Nanobody design against a GRAM domain-containing protein from Tumebacillus

Target sequence: MEDVLTSAGEQTLWSGLANRTQNAFRAVSGTLYLTNRKLSFVVHPFDSNVWGQNWSAELHEIKAVDLHPIDLKDLFGGGLRKRLRVEMVDGSVELFVVNHLERVIALLRQQIC

Starting nanobody, numbered sequentially along the chain: QVQLQESGGGLVQAGGSLRLSCAASGTIFSINDTGWYRQAPGKEREFVATILRSGTTIYADSVKGRFTISRDNAKNTVYLQMNSLKPEDTAVYYCAVRYFYGGNDLLYTEYWGQGTQVTVSS

Modelled complex:
Amino acid sequence: MEDVLTSAGEQTLWSGLANRTQNAFRAVSGTLYLTNRKLSFVVHPFDSNVWGQNWSAELHEIKAVDLHPIDLKDLFGGGLRKRLRVEMVDGSVELFVVNHLERVIALLRQQIC
Amino acid sequence: QVQLQESGGGLVQAGGSLRLSCAASGTIFSINDTGWYRQAPGKEREFVATILRSGTTIYADSVKGRFTISRDNAKNTVYLQMNSLKPEDTAVYYCAVRYFYGGNDLLYTEYWGQGTQVTVSS
């Protein structure tokens, strides 16, 4: 798995468990990897995650990262916790529940300057 | 292997009551978050109520004051008491559990029941 995510010269800077919001009633468990070139989400191979998909973005495709506040309307979508909000240059948004959210935001902001 | 079975649905007149049950095998509700969702024909599935493993309950605005979620740990069963039913409550009701793997809050998946039909006639 790690060999598929990294190539020569690419270095993993951080990784951690995450839940990627699909909609207001679903989030998919996986691992979020930050390298010197990209941010990647790899779905855990649980049977119930068969509909979940991997996701990735090159760092230059990321416009901003922020804290997304608690939103009880997204209850099973991860909204019981503050989430990592990743805004793409194309205007799309991804939401992830991660531990140590403020540290992760700070680290990502260093990489996308 | 987690399996959920809903029961208690049926046809009821507006203003009436129904009690839905969700029984589980392969997990224990008291250590997981459990919820009810519903899907009316032609609409997206929507949140109804949740009981967290802490015992905290959360309701959609549309059902607050009419529906009550509860958990019987001895029977490993979650209930949805639905009072003052309206025709707009007509839907298939699904039980769902957020099953946690080990001690990590972020390592979970969701299991869903097959659903039970609730039809409220005017």

All structures and outcomes here are computed, so each verdict reflects a prediction of the interface and none rests on an experiment.

The first variant, L52K+L106F+T109L, is strongly disfavored by the calculation. In the starting design, Leu106 of CDR3 rests against the target's Leu17, Asn19, Val97 and Val98, while its backbone hydrogen-bonds to Asn19 and Ser29. The binder's Thr109 meets target Ser48, and Leu52 in CDR2 only grazes target Leu80. The variant cannot be placed reliably on the target. Phenylalanine may be too bulky for the leucine's site, but the three edits cannot be separated.

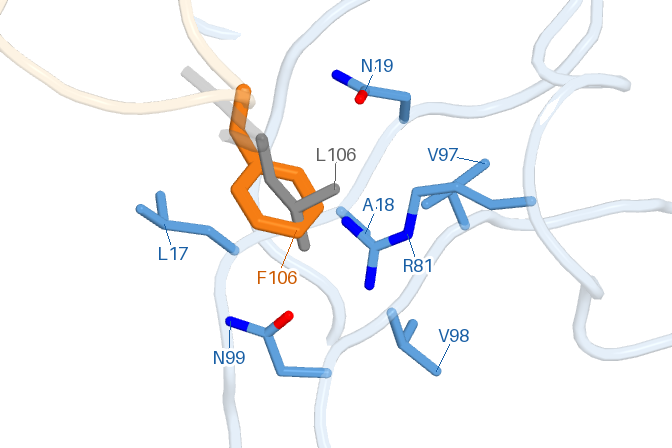
L106F beside target Leu17, Asn19, Val97 and Val98, with the old side chain gray, the new one orange and target residues blue. Here and below, any dashes link polar atoms that lie close in one sampled model; only those that persist from model to model count as bonds in the text.

With L107E, the modelled interface improves, and this variant becomes the incumbent. The CDR3 leucine lies against the target's Leu17, His44 and Phe46. Glutamate keeps Leu17 and His44 but leaves Phe46, which now meets the binder's Tyr99 and Thr109, while binder Tyr111 reaches target Ser48. No salt bridge appears, so the gain may come from the loop settling differently around Phe46.

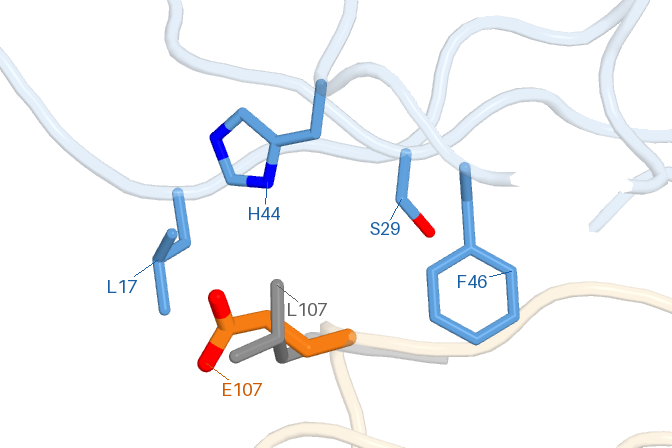
L107E with target Leu17, Ser29, His44 and Phe46.

Y99G sends computed binding sharply down. Tyr99 in CDR3 leans on the target's Phe46, and with glycine there is no dependable model of the complex. The starting design docks without that contact, so its loss is probably not the whole explanation. Exchanging a large ring for the most flexible residue may also loosen the loop.

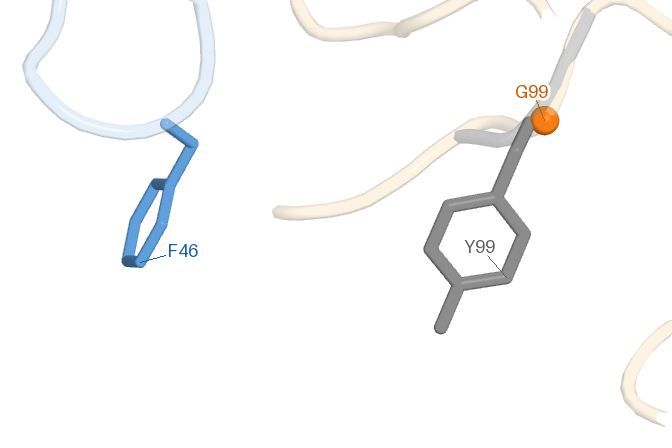
Y99G with target Phe46.

R98L+Y101R+E110N, all in CDR3, is inferior by the score. Leu98 still touches the target's Phe76 but cannot make the arginine's hydrogen bond to the Leu75 backbone. Arg101 stays on target Phe46 without the tyrosine's hydrogen bond to His44. Asn110 trades contact with target Arg26 for contact with Phe76 and a bond to the Phe25 backbone. Elsewhere, binder Tyr108 gains target Ala27, but framework Tyr37 loses its bond to the Phe76 backbone, and Tyr99 and Thr109 leave Phe46. The losses seem to outweigh the gains, though no one edit can be blamed.

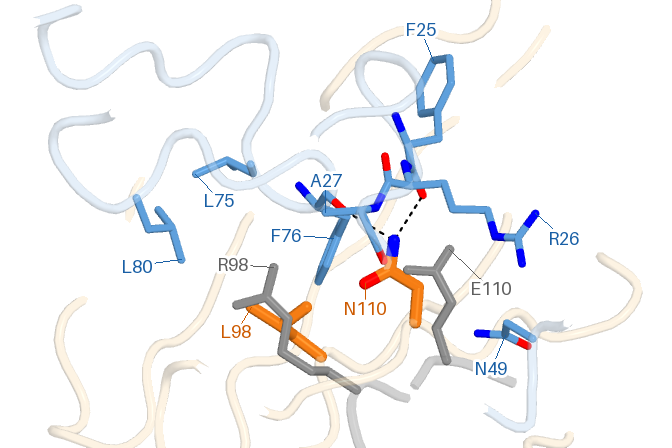
E110N and R98L with target Phe25, Arg26, Leu75 and Phe76.

Under L106V, the modelled interface deteriorates severely, leaving the nanobody's position uncertain. The incumbent's leucine reaches a hydrophobic patch formed by the target's Leu17, Val97 and Val98. Valine is also hydrophobic, but it is shorter and branches next to the backbone, so it probably cannot reach the patch while the main chain stays bonded to target Asn19 and Ser29.

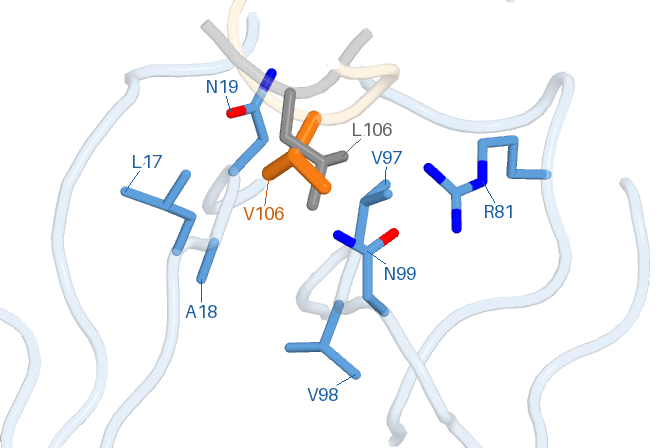
L106V with target Leu17, Asn19, Val97 and Val98.

L106S is heavily disfavored by the calculation, again with no trustworthy docking. Small, polar serine offers little to the target's Leu17, Val97 and Val98. It could in principle make the same backbone hydrogen bonds as leucine, which suggests that those bonds depend on a well-seated side chain.

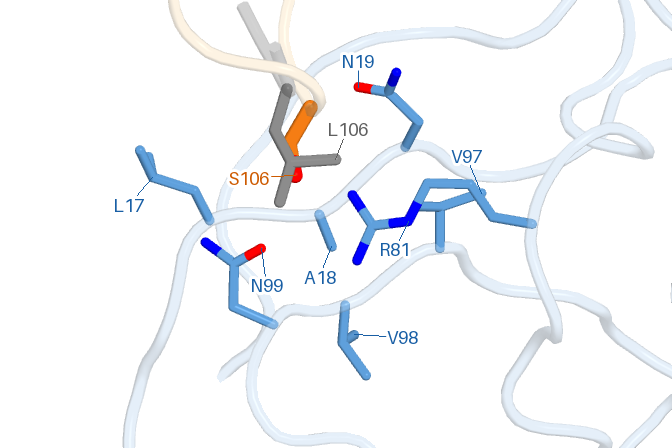
L106S with target Leu17, Asn19, Val97 and Val98.

Computed binding goes down with I58R+L106M+Y111H. Met106 preserves the leucine's contacts and backbone bonds and adds the target's Ala18, so a long, flexible hydrophobic chain appears to fit. In CDR2, Arg58 gives up the isoleucine's contact with target Leu75 and only brushes Leu72. His111 keeps little of the tyrosine's contact with target Ser48, which binder Thr109 now meets. The weakened contacts at 58 and 111 could explain the decline, but methionine's own effect is unresolved.

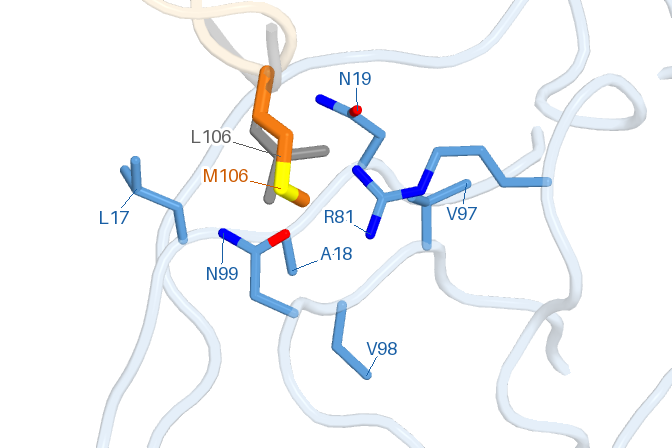
L106M with target Leu17, Ala18, Val97 and Val98.

Y111T on its own is inferior by the score. Near the end of CDR3, the tyrosine touches the target's Ser48, whereas threonine finds no lasting partner. The binder's Tyr99 and Thr109 also leave target Phe46, and Leu106 leaves target Val98, although Arg98 gains a hydrogen bond to the Phe76 backbone. Such scattered changes suggest that the ring helps position the whole loop.

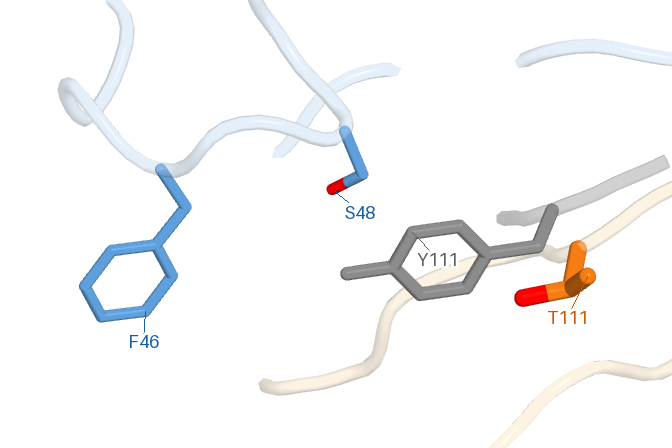
Y111T with target Phe46 and Ser48.

N104V+E107Q+Y111E brings a large drop in computed binding. In the incumbent's CDR3, Asn104 skims the target's Leu17, Glu107 lies against Leu17 and His44, and Tyr111 meets Ser48. The variant has no convincing bound arrangement in which to compare these contacts. Losing the ring at 111 plausibly contributes, as with Y111T, but the other edits may matter too.

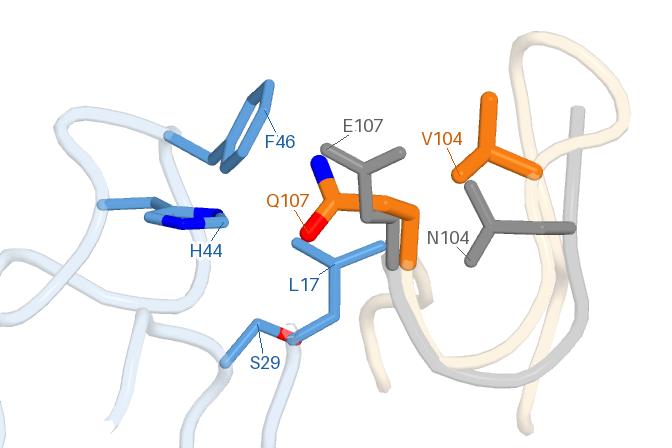
E107Q and N104V with target Leu17, Ser29, His44 and Phe46.

The calculation strongly disfavors L106D and yields no reliable complex. Aspartate branches much as leucine does, but it would bring a charge against the target's Leu17, Val97 and Val98, where shedding water is costly. Together with valine and serine, it suggests that this site needs both reach and nonpolar character.

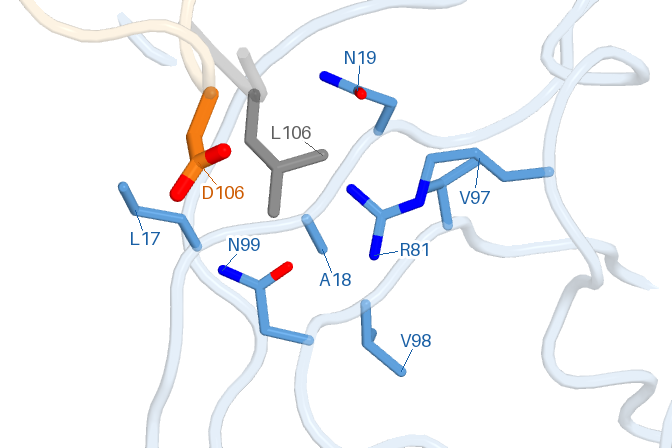
L106D, laid onto the earlier design's pose, with target Leu17, Asn19, Val97 and Val98.

E110T is superior by the score and joins L107E in the incumbent. The glutamate in CDR3 touches the target's Arg26 without forming a salt bridge. Thr110 leaves Arg26 and hydrogen-bonds through its backbone to target Ser48, while binder Tyr111 shifts from Ser48 to Asp47. Because the new bond uses the main chain, threonine may help by changing how this stretch lies against the target.

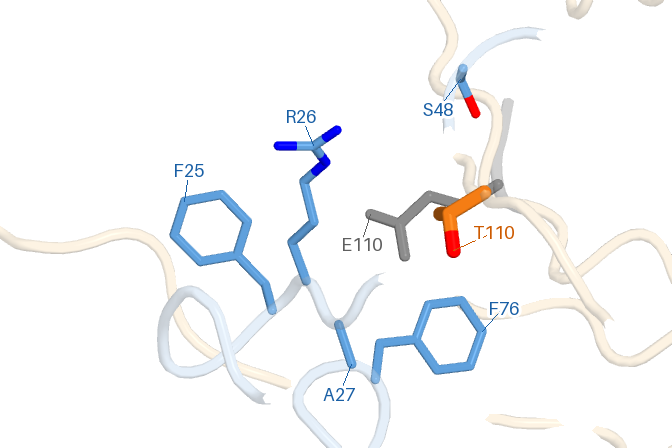
E110T with target Phe25, Arg26, Ala27, Ser48 and Phe76.

The modelled interface deteriorates greatly with Y99N+Y101F+E107D, and no binding mode emerges clearly. The binder's Tyr99 and Tyr101 both touch target Phe46, and Tyr101 also hydrogen-bonds to His44 and Asn49. These CDR3 edits remove the ring at 99 and the hydroxyl at 101, and shorten the acid that lies against target Leu17 and His44. Any could be costly, though the result agrees with Y99G.

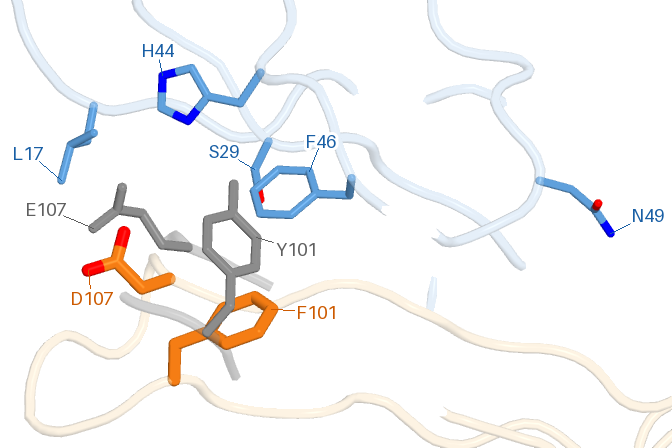
Y101F and E107D with target Leu17, His44, Phe46 and Asn49.

Y108M+T109Q+T110Q is favored by the calculation, and all three CDR3 edits pass into the incumbent. Met108 retains the tyrosine's contact with target Asn19 and its backbone bond to Ser29, loses the bond to Asn49 and adds contact with Ala27. Gln109 gives up the threonine's bonds to target Ser48 and Asn49 and hardly reaches Phe46. Gln110 also leaves Ser48, lying instead against target Arg26 and hydrogen-bonding to the backbones of Ala27 and Phe76.

Binder Asn104 gains target Leu17, while Tyr99 leaves Phe46 and Tyr111 leaves Asp47. The loop thus trades the target's Phe46 to Asn49 stretch for a closer hold on the strand around Ala27. Glutamine's long, neutral amide seems suited to linking that strand to the helical Phe76, but the credit belongs to the set.

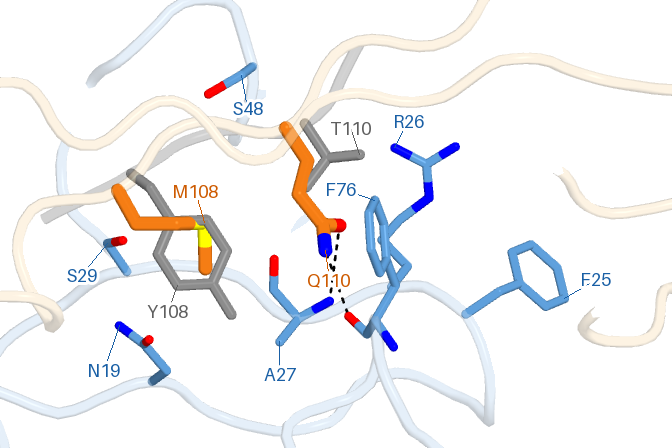
Y108M and T110Q with target Asn19, Arg26, Ala27, Ser29 and Phe76.

After I58E, computed binding falls steeply. The CDR2 isoleucine sits against the target's Leu72 and Leu75, while glutamate keeps Leu72 and exchanges Leu75 for Lys73, with no salt bridge. The binder's Leu52 and Arg98 pick up Leu75, the arginine also bonding to its backbone, but Tyr37 loses its bond to target Phe76 and Asn104 leaves Leu17. Arginine at 58 also lost Leu75, so this leucine pair probably suits a nonpolar partner better than either charge.

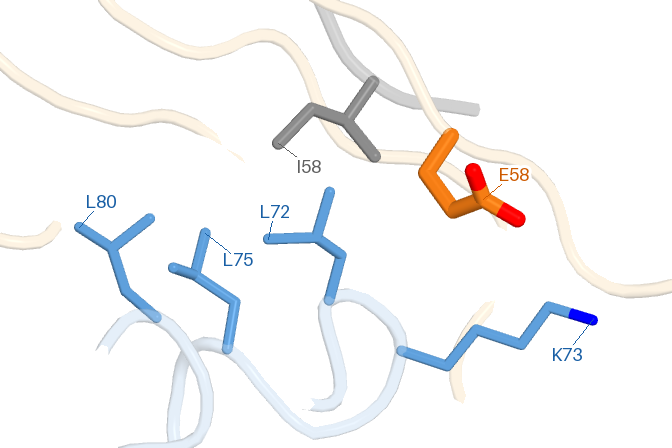
I58E with target Leu72, Lys73, Leu75 and Leu80.

T50M+A96Y+R98M is far inferior by the score. In CDR2, Met50 turns the threonine's faint contact with target Leu75 and Phe76 into a fuller one that includes Leu80. In CDR3, Tyr96 and Met98 touch Phe76, as their predecessors do. Binder Leu106 gains target Asn99 and Glu107 bonds to His44, but Ile58 loses Leu72, Asn104 loses Leu17 and framework Trp112 loses Phe25. Extra bulk around Phe76 may push the partners out of register, although the edits are not tested separately.

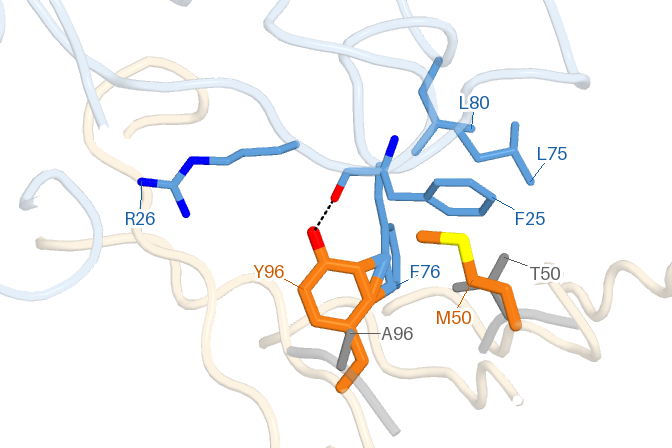
T50M and A96Y with target Phe25, Leu75, Phe76 and Leu80.

R98Y is disfavored by a wide margin. Tyrosine keeps this CDR3 position against the target's Phe76 and even adds a hydrogen bond to its backbone, while binder Asn104 loses target Leu17. These contacts do not explain so large a decline. Arginine's flexibility or charge may matter, which would also fit the variants carrying leucine or methionine here.

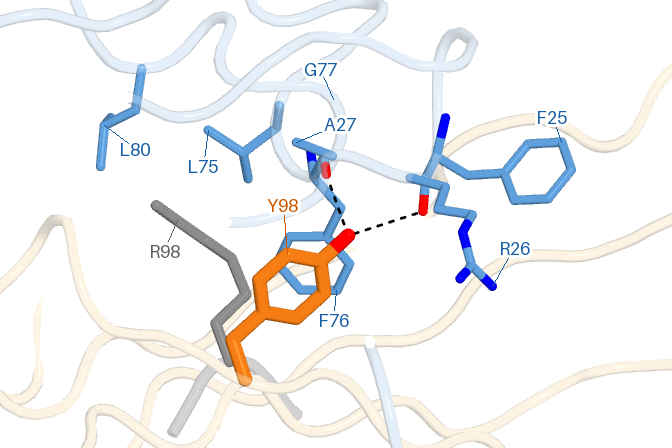
R98Y with target Leu75, Phe76, Gly77 and Leu80.

The best design overall is the incumbent established by Y108M+T109Q+T110Q. Relative to the start it carries L107E+Y108M+T109Q+E110Q, and its predicted interface is confident and far superior by the score.

Final sequence: QVQLQESGGGLVQAGGSLRLSCAASGTIFSINDTGWYRQAPGKEREFVATILRSGTTIYADSVKGRFTISRDNAKNTVYLQMNSLKPEDTAVYYCAVRYFYGGNDLEMQQYWGQGTQVTVSS

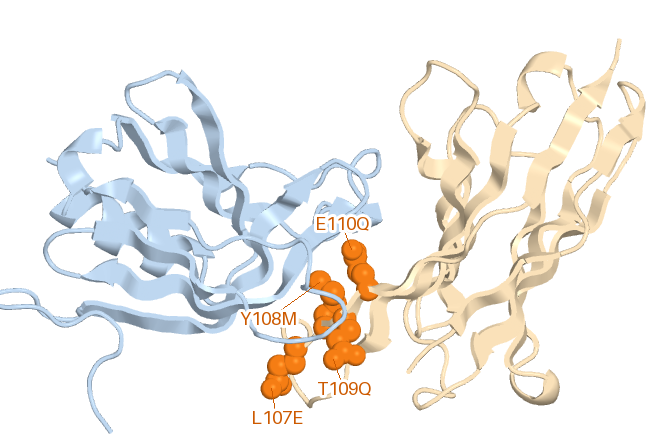
The whole final complex, with the target pale blue, the binder pale orange and side chains that differ from the start as orange spheres.

The predictions favor a binder that holds two hydrophobic areas of this target. At the target's Leu17, Val97 and Val98, they favor leucine at binder position 106, with the backbones of 106 and 108 bonded to the Asn19 and Ser29 strand residues. Methionine fits at 106 without a demonstrated benefit, while shorter, polar or charged replacements fare very badly. Nearby, glutamate is preferred to leucine at 107, and binder Asp105 forms a salt bridge with target Arg81.

The other area comprises the target's Phe25, Leu72, Leu75 and Phe76, covered by framework Tyr37, Arg45, Phe47 and Trp112 together with Ile58, Ala96 and Arg98. Here the predictions favor a nonpolar side chain at 58 and arginine at 98, and give no support to added bulk at 50 and 96. Between the two areas, they favor Met108, Gln109 and Gln110 as a set, with a neutral polar residue at 110 that can bond to the target's backbone. They also argue against stripping the rings from Tyr99 and Tyr111, which may shape CDR3 even though neither is a steady target contact in the final model.